Mutating a minibinder against a putative gamma-glutamylcyclotransferase

The target, a putative gamma-glutamylcyclotransferase from Actinomycetes (possibly one domain of it): MTHTATRLARPTSKPSGRLGQLSEDQEPLFVYGSLRFPEVLLALLDRVPANAPAQAQGWRVAALADYVYPALVPAPGTANGILLLGLTTQEWHVLDAFENEIYQLHCLSLDNNRSGWAYVCHSFVGVLPQDWDAKHFAEHELDSYVERCRIWRQRHESVRTDLGQAGSR

The starting binder, 86 residues long: MKLDKWKVYVESDGEVEVKPVVEDAILITVNGVEIFINVIDGVFYVSIDDKFYVFEPDEENPDEPIFKLPEFEGKEINLTIRFEKL

In silico complex, binder last:
């Protein structure tokens, strides 16, 4: 007799908790760290979404002691980033699954009367006094970071595909 | 002063100034020490000098949280920041 195995509910039993705040699947995402880079977006989404420069006043993009990626913290200036547009529901789920659980998802006011959702560090981390150096990240960290994104995406798709016998792509 | 959906009360025996930055962000200055606060969805993000704090109102007093900064504990100048939900 061929074995009929009960497929386990996947390890990520996280409901759509953070994404439950979104009202529709076309909501813009403000990114200020590693997701600013087309190479990272390609690794995670297989495309570079339409995007525009954006700024969040009252924040800075701070370096972290133990991570190559930054956090937003309160400050007198502005945090520079890009606003990703036209993300599909699946793309939102991929990015949300990729983001560390130490972040909360908040809707920030941006320049030019725009709003955008952003992952804001909610837990204490070792915040450094210097700003995150995007040029240094691009020169020294990006290639290995992109490779980790590719590996992560491949694993994520394999788990989703294995569980997808109950659902579709 | 108003901070998003909160009133802010600053109690100190130092020289206090409170200024808005944007609707959900304020600057509190106490004897020249700058404290930046952003509030989003009831979560309070605080920077003072190069230090960062995050707090949420506790469940026992969710509408009137009080925050005391370690930088003012045991100092000559006292500072208490209290919020009242609007």

The site spans strands and loops of the target. Its strands supply Q57, W59, V73, P74, H106 and V120, while its loops supply G58, A75, P76, H122 and V127. Much of this surface is aromatic or nonpolar, with histidines and backbone groups available for hydrogen bonds.

The binder meets it mainly with strand residues. Binder F36 and F52 lie on the patch around target P74, and binder I40 and Y45 lie against target W59 and H106. Binder D41 and Y45 hydrogen-bond to target H106, while binder N38 and S47 bond to the backbone of target G58 and P74, respectively.

Every structure and binding outcome here comes from computation, and none has been measured. Each mutant is built on the running best, initially the starting binder, and compared with it. Mutations always refer to the binder.

Mutant 1. When I40V and D41H are put into the binder, predicted affinity falls sharply, and the model cannot place the binder reliably. In the running best, strand residue I40 rests on target W59 and H106, and loop residue D41 hydrogen-bonds to H106. Valine removes just one carbon, whereas histidine replaces a small carboxylate with a bulkier, mostly neutral ring. The second change is chemically more drastic, but this pair cannot assign the blame. Neither is kept.

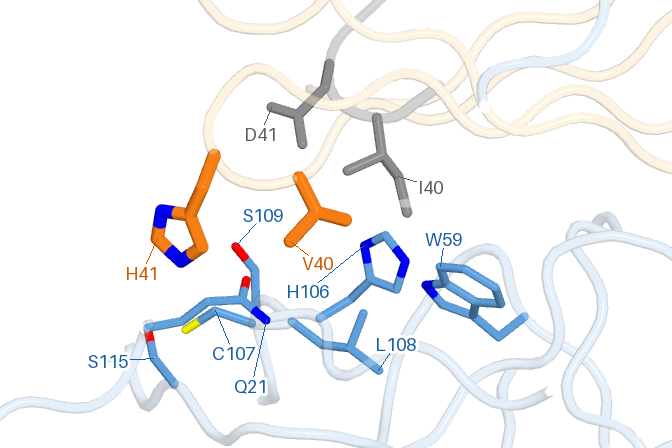
I40V and D41H near target W59, H106 and L108, with old side chains gray, new ones orange and target residues blue. Each close-up shows one of several predicted models, with close polar atoms joined by dashes; some don't hold up in repeat predictions, and the text doesn't count them.

Mutant 2. F36I with F52Y is predicted to be favorable for binding. Both strand positions keep their partners: I36 lies on target P74, A75 and P76, and Y52 on target V73, P74 and V127. Tyrosine preserves a flat ring suited to proline and valine while adding a hydroxyl, and isoleucine keeps position 36 nonpolar. The unchanged contacts do not explain the gain. Both mutations enter the running best.

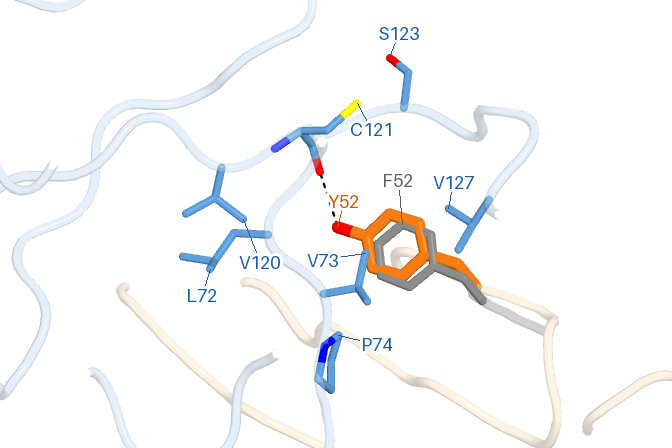
F52Y beside target V73, P74 and V127.

Mutant 3. The V22I and Y52N mutations together severely compromise predicted affinity, leaving no trustworthy bound arrangement. V22, on a strand, touches target Q57, and isoleucine extends it only modestly. Asparagine at 52 is short and polar, and could hardly cover target V73, P74 and V127 as the tyrosine does. Loss of that ring is the likelier cause, and the pair is discarded.

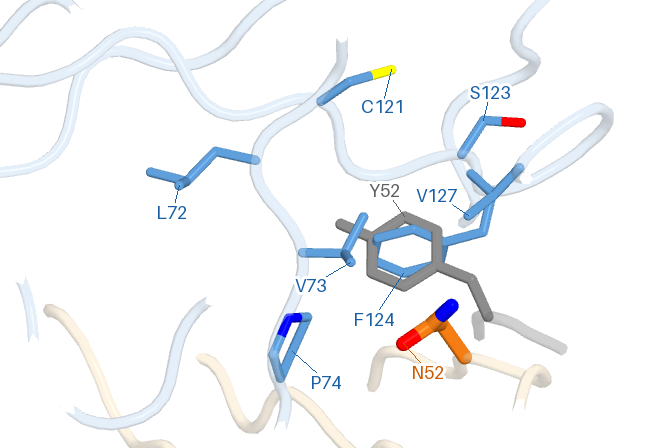
Y52N beside target V73, P74 and V127.

Mutant 4. The predicted outcome for I40L with S47D, set against the running best, is a large loss. L40 touches the same target residues as I40, namely W59, H106 and L108. On the neighboring strand, D47 still contacts target P74 but loses serine's hydrogen bond to its backbone. The binder shifts, its N38 gaining a bond to target W59 and its D50 leaving target P129. A carboxylate is a poor partner for a proline ring or a backbone carbonyl, which may explain the shift, though leucine's different branching could contribute. Neither is retained.

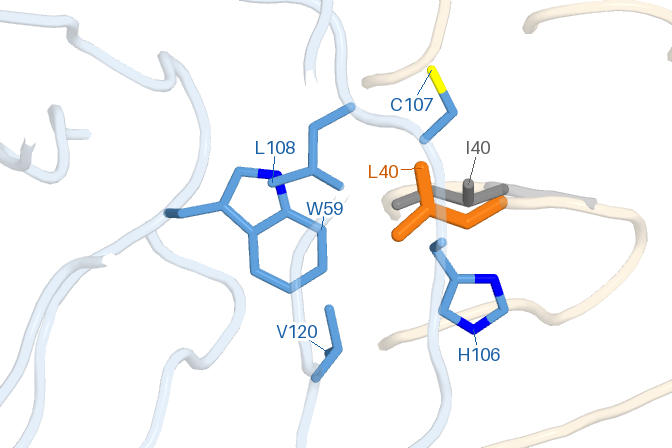
I40L near target W59, H106 and L108, with the old binder laid onto the new pose.

Mutant 5. Summed up briefly, the prediction for D41E with D50A is much worse. Both positions are in loops. E41 still hydrogen-bonds to target H106 but no longer packs against it, and A50 gives up the contact with target P129. Preserving the charge and the bond at 41 is thus not enough to protect this mutant. Glutamate's extra length may spoil the fit, or the loop at 50 may need its aspartate. The running best stands.

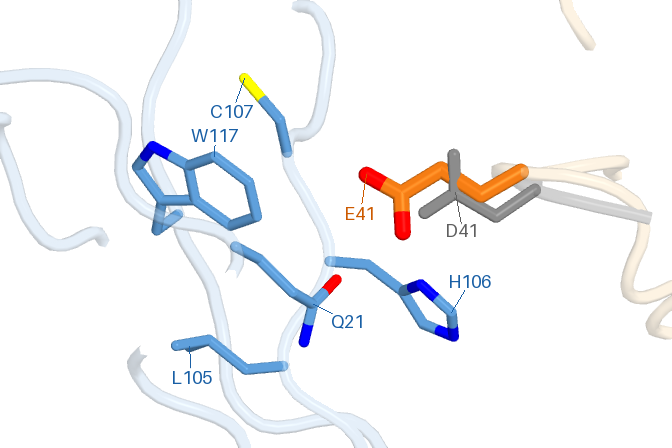
D41E near target L105, H106 and C107.

Mutant 6. Following S47I and Y52K, the binder is expected to bind far more weakly, and no dependable complex emerges. Both strand residues adjoin target P74. Isoleucine puts branched bulk where a small serine reaches the target backbone, and lysine puts a flexible, charged chain where a ring covers target V73 and V127. Either could disrupt this patch, and both are dropped.

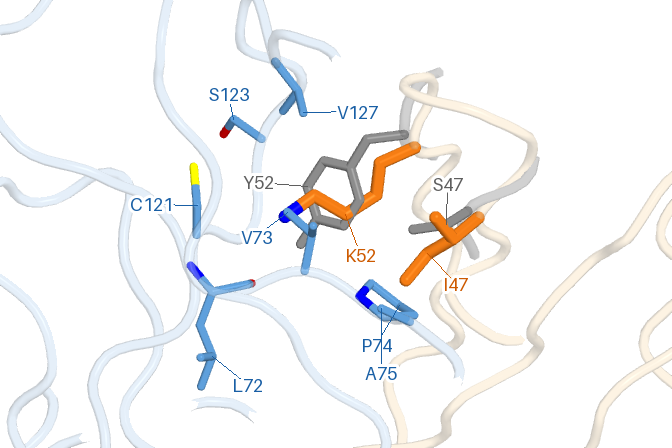
Y52K and S47I near target V73, P74 and V127, overlaid on the earlier design's pose.

Mutant 7. With E34M and D50Y in the binder, predicted affinity drops steeply, and the binding position becomes uncertain. Strand residue E34 has no lasting target contact, and D50 touches only target P129. Two surface charges give way to larger, more hydrophobic groups, which might disturb the binder itself, but these sparse contacts do not explain so large a loss. The pair is set aside.

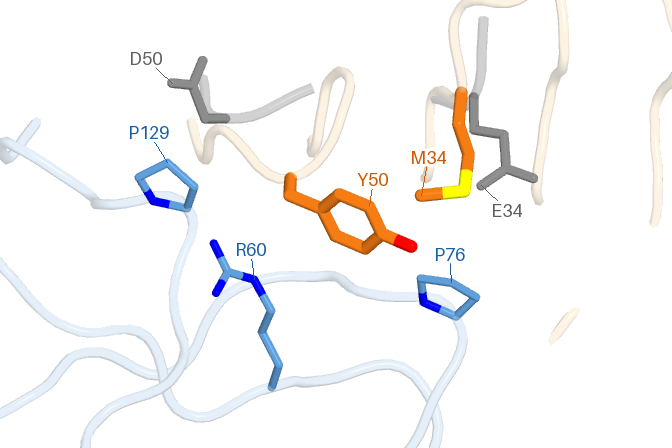
D50Y and E34M near target R60, P76 and P129, overlaid on the earlier design's pose.

Mutant 8. The combination of D41T, V43M and V54K is computed to be highly unfavorable for binding, with no convincing placement on the target. In the running best, D41 and strand residue V43 both meet target H106, while strand residue V54 rests on target H122. The mutant removes the carboxylate and replaces two compact valines with long chains, one of them charged. Poorer fit around the histidines is plausible, but the three effects cannot be separated. None is kept.

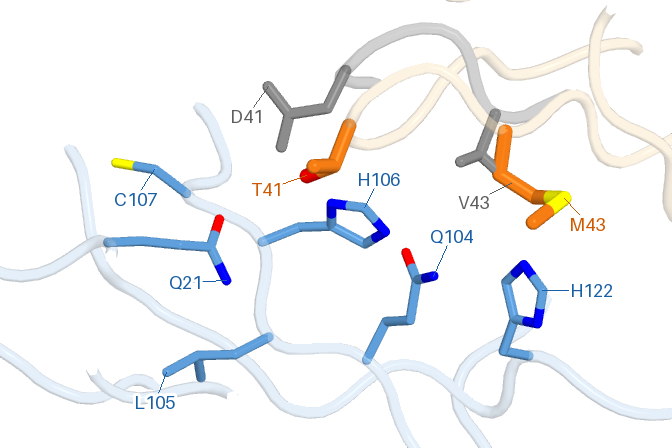
D41T and V43M near target H106, C107 and H122, overlaid on the earlier design's pose.

Mutant 9. The V22I and I36F mutations boost predicted affinity. I22 stays against target Q57. The restored F36 keeps target P74, A75 and P76 and also reaches G58, where the lack of a side chain may let a broad ring lie close to the backbone. Both are carried forward, and the credit is joint. The result also suggests that Y52N drove the loss in mutant 3, and that F52Y was the useful half of mutant 2.

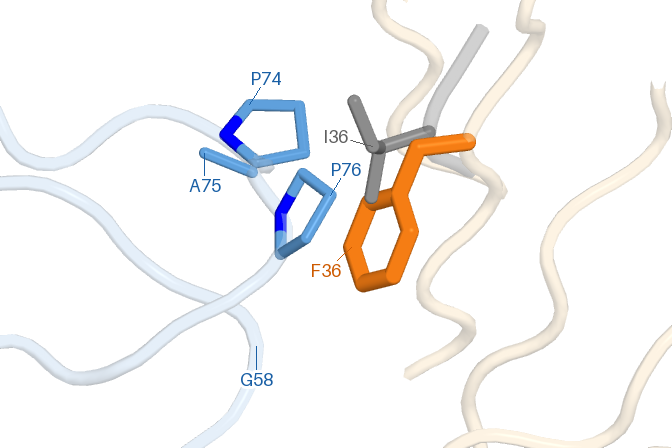
I36F beside target G58, P74, A75 and P76.

Mutant 10. For I40V with Y45F, the modelled outcome relative to the running best is a gain. V40 keeps target H106 and L108 and picks up W59. Strand residue F45 loses tyrosine's hydrogen bond to target H106, still packs on W59, P74, H106 and V120, and exchanges F124 for H122. Binder D41 stops packing on H106 but adds a bond to the backbone of target C107, while binder E56 loses its bond to target H122. The two slightly smaller side chains may let this region settle differently. Both are adopted, and the tolerance of V40 here points to D41H as the trouble in mutant 1.

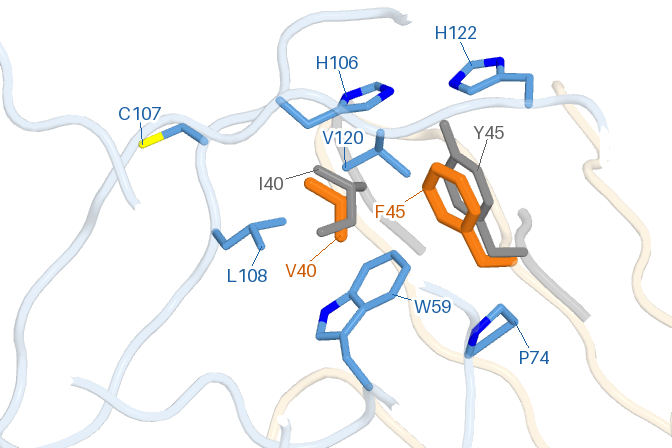
Y45F and I40V among target W59, P74, H106, L108 and V120.

Mutant 11. In a word, the prediction for V10I, D24T and V30T together is better. Strand positions 10 and 30 make no sustained target contact before or after, and loop position 24 loses only a glancing touch on target S109. Elsewhere, binder V43 gains contact with target H122, and binder S47 loses its bond to the backbone of target P74. These contacts offer no clear explanation, so the effect may act through the binder's own structure. All three join the running best.

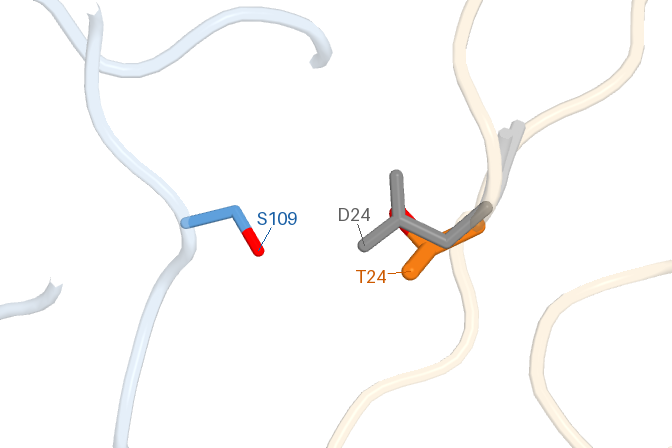
D24T near target S109.

Mutant 12. Following V8A and S47A, the binder is predicted to bind about as strongly as before. Strand position 8 is away from the interface, and A47 packs on target P74 just as serine does. With the backbone bond already absent, the hydroxyl appears dispensable. Alongside the losses involving aspartate and isoleucine, this suggests that 47 suits a small, uncharged residue. The running best is unchanged.

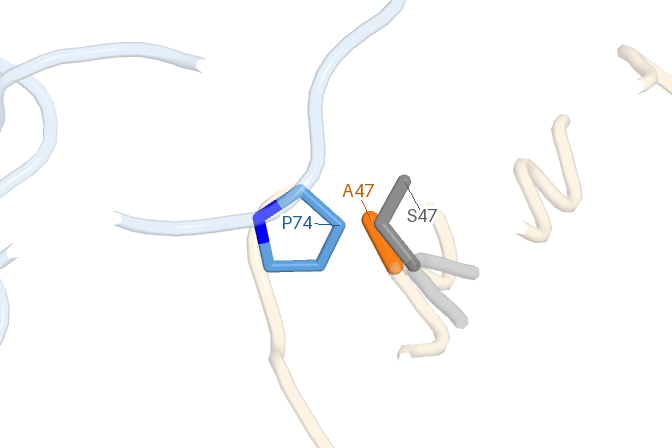
S47A beside target P74.

Mutant 13. When I22L, V40A and Y53M are introduced, predicted affinity roughly holds. L22 keeps target Q57, and strand position 53 grazes target F124 with either side chain. A40 only brushes the surface around target H106 and L108, where valine packs. Binder N38 leaves target W59 but gains a bond to the Q57 backbone and packing on G58. Binder D41 regains packing on target H106, and V43 loses target H122. These adjustments may offset the smaller side chain at 40. The mutations are not carried forward.

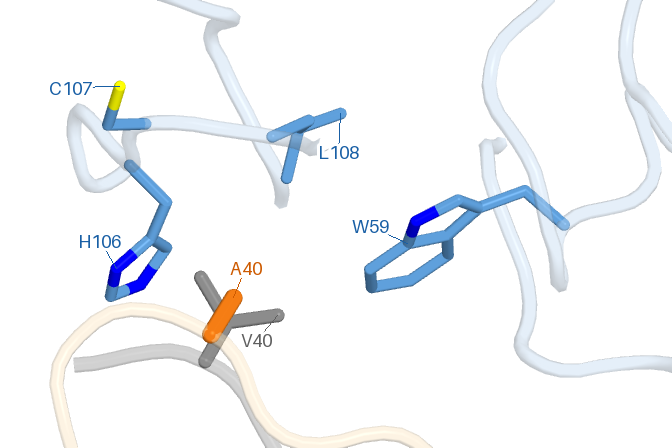
V40A near target W59, H106, C107 and L108.

Mutant 14. T29E with N61E is predicted to be about neutral for binding. Neither strand position 29 nor loop position 61 makes a persistent target contact in either form. The added negative charges presumably stay too far from the site to matter, and the running best remains.

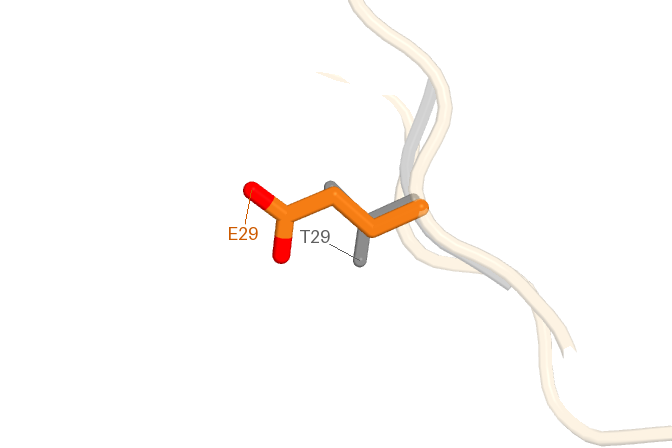
T29E, with no target residue close enough to be drawn.

Mutant 15. The V40Y and D41F mutations greatly compromise predicted affinity. Y40 contacts target W59, C107 and L108 and bonds to the S109 backbone, but it leaves H106. F41 packs on target C107 and cannot make aspartate's hydrogen bonds to H106 and the C107 backbone. The new aromatic contacts seem a poor exchange for the compact, polar fit around target H106. Both are rejected.

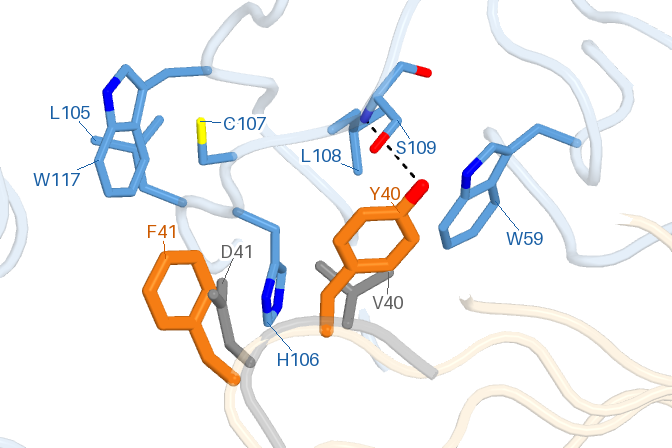
V40Y and D41F near target W59, H106, C107, L108 and S109.

Mutant 16. The computed outcome for F45S with E56L, against the running best, is a heavy loss. S45 retains target W59 and P74 but no longer reaches H106, V120 or H122, and the binder shifts. Loop position 56 loses only a faint contact with target H122. Removing the central ring, which links the proline patch to the histidines, is the more probable cause. Neither mutation is kept.

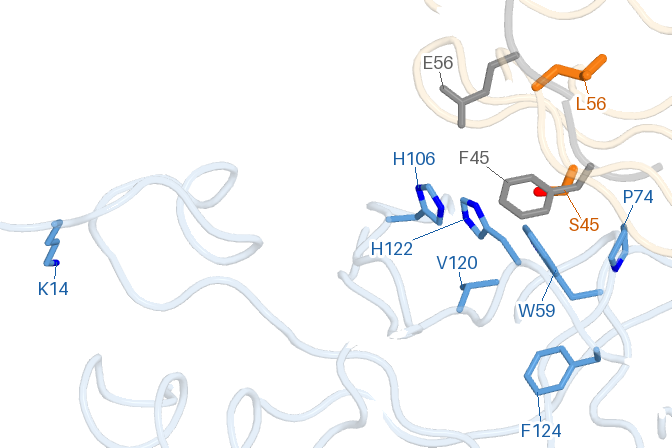
F45S and E56L near target W59, P74, H106, V120 and H122.

Mutant 17. Put in one word, the prediction for F45Y with Y52F is neutral. Y45 recovers its hydrogen bond to target H106 and trades H122 for F124, while binder V40 and D41 gain packing on target W59 and H106, respectively. F52 still covers target V73, P74, F124 and V127 but loses the bond that Y52 has come to make with target R60. The two effects may cancel, or the rings may simply matter more than their hydroxyls. The running best stays.

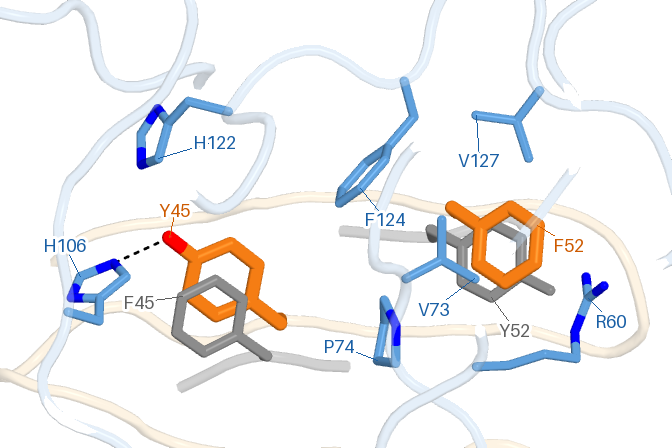
F45Y and Y52F among target R60, V73, P74, H106 and F124.

The best design overall is mutant 11, which differs from the start by V10I, V22I, D24T, V30T, I40V, Y45F and F52Y. It is predicted to bind far better than the starting binder, and its interface is modelled with confidence.

Its sequence: MKLDKWKVYIESDGEVEVKPVIETAILITTNGVEIFINVVDGVFFVSIDDKYYVFEPDEENPDEPIFKLPEFEGKEINLTIRFEKL

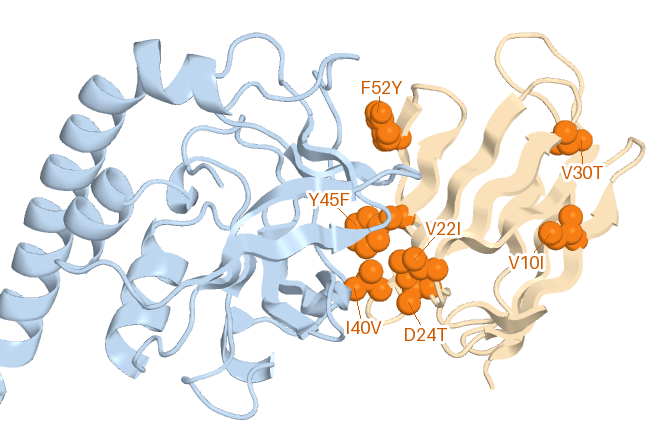
The final complex, with the target pale blue, the binder pale orange and side chains that differ from the start as orange spheres.

Against this target, the predictions favor aromatic rings over the surface around P74. Binder position 45 takes phenylalanine or tyrosine against target W59, P74, H106 and V120. Position 52 also takes either on target V73, P74 and V127, with tyrosine able to reach R60. Phenylalanine at 36 covers target G58 and P74 through P76, although isoleucine is tolerated.

Around these rings, the predictions favor compact side chains: aspartate at binder position 41, bonding to target H106 and the C107 backbone, valine at 40, and serine or alanine at 47. Isoleucine or leucine at 22 suits target Q57. The best design also retains N38, bonded to the target G58 backbone, and V43 and V54 against target H122.

The changes to avoid are replacing the rings at 45 or 52 with polar side chains, putting charge or bulk at 47, and crowding 40 and 41 with aromatics. Every mutant that replaces D41 or D50 is predicted to bind much more weakly, so both are best retained. Because all these mutations come in combinations, the preference at any single position remains an inference.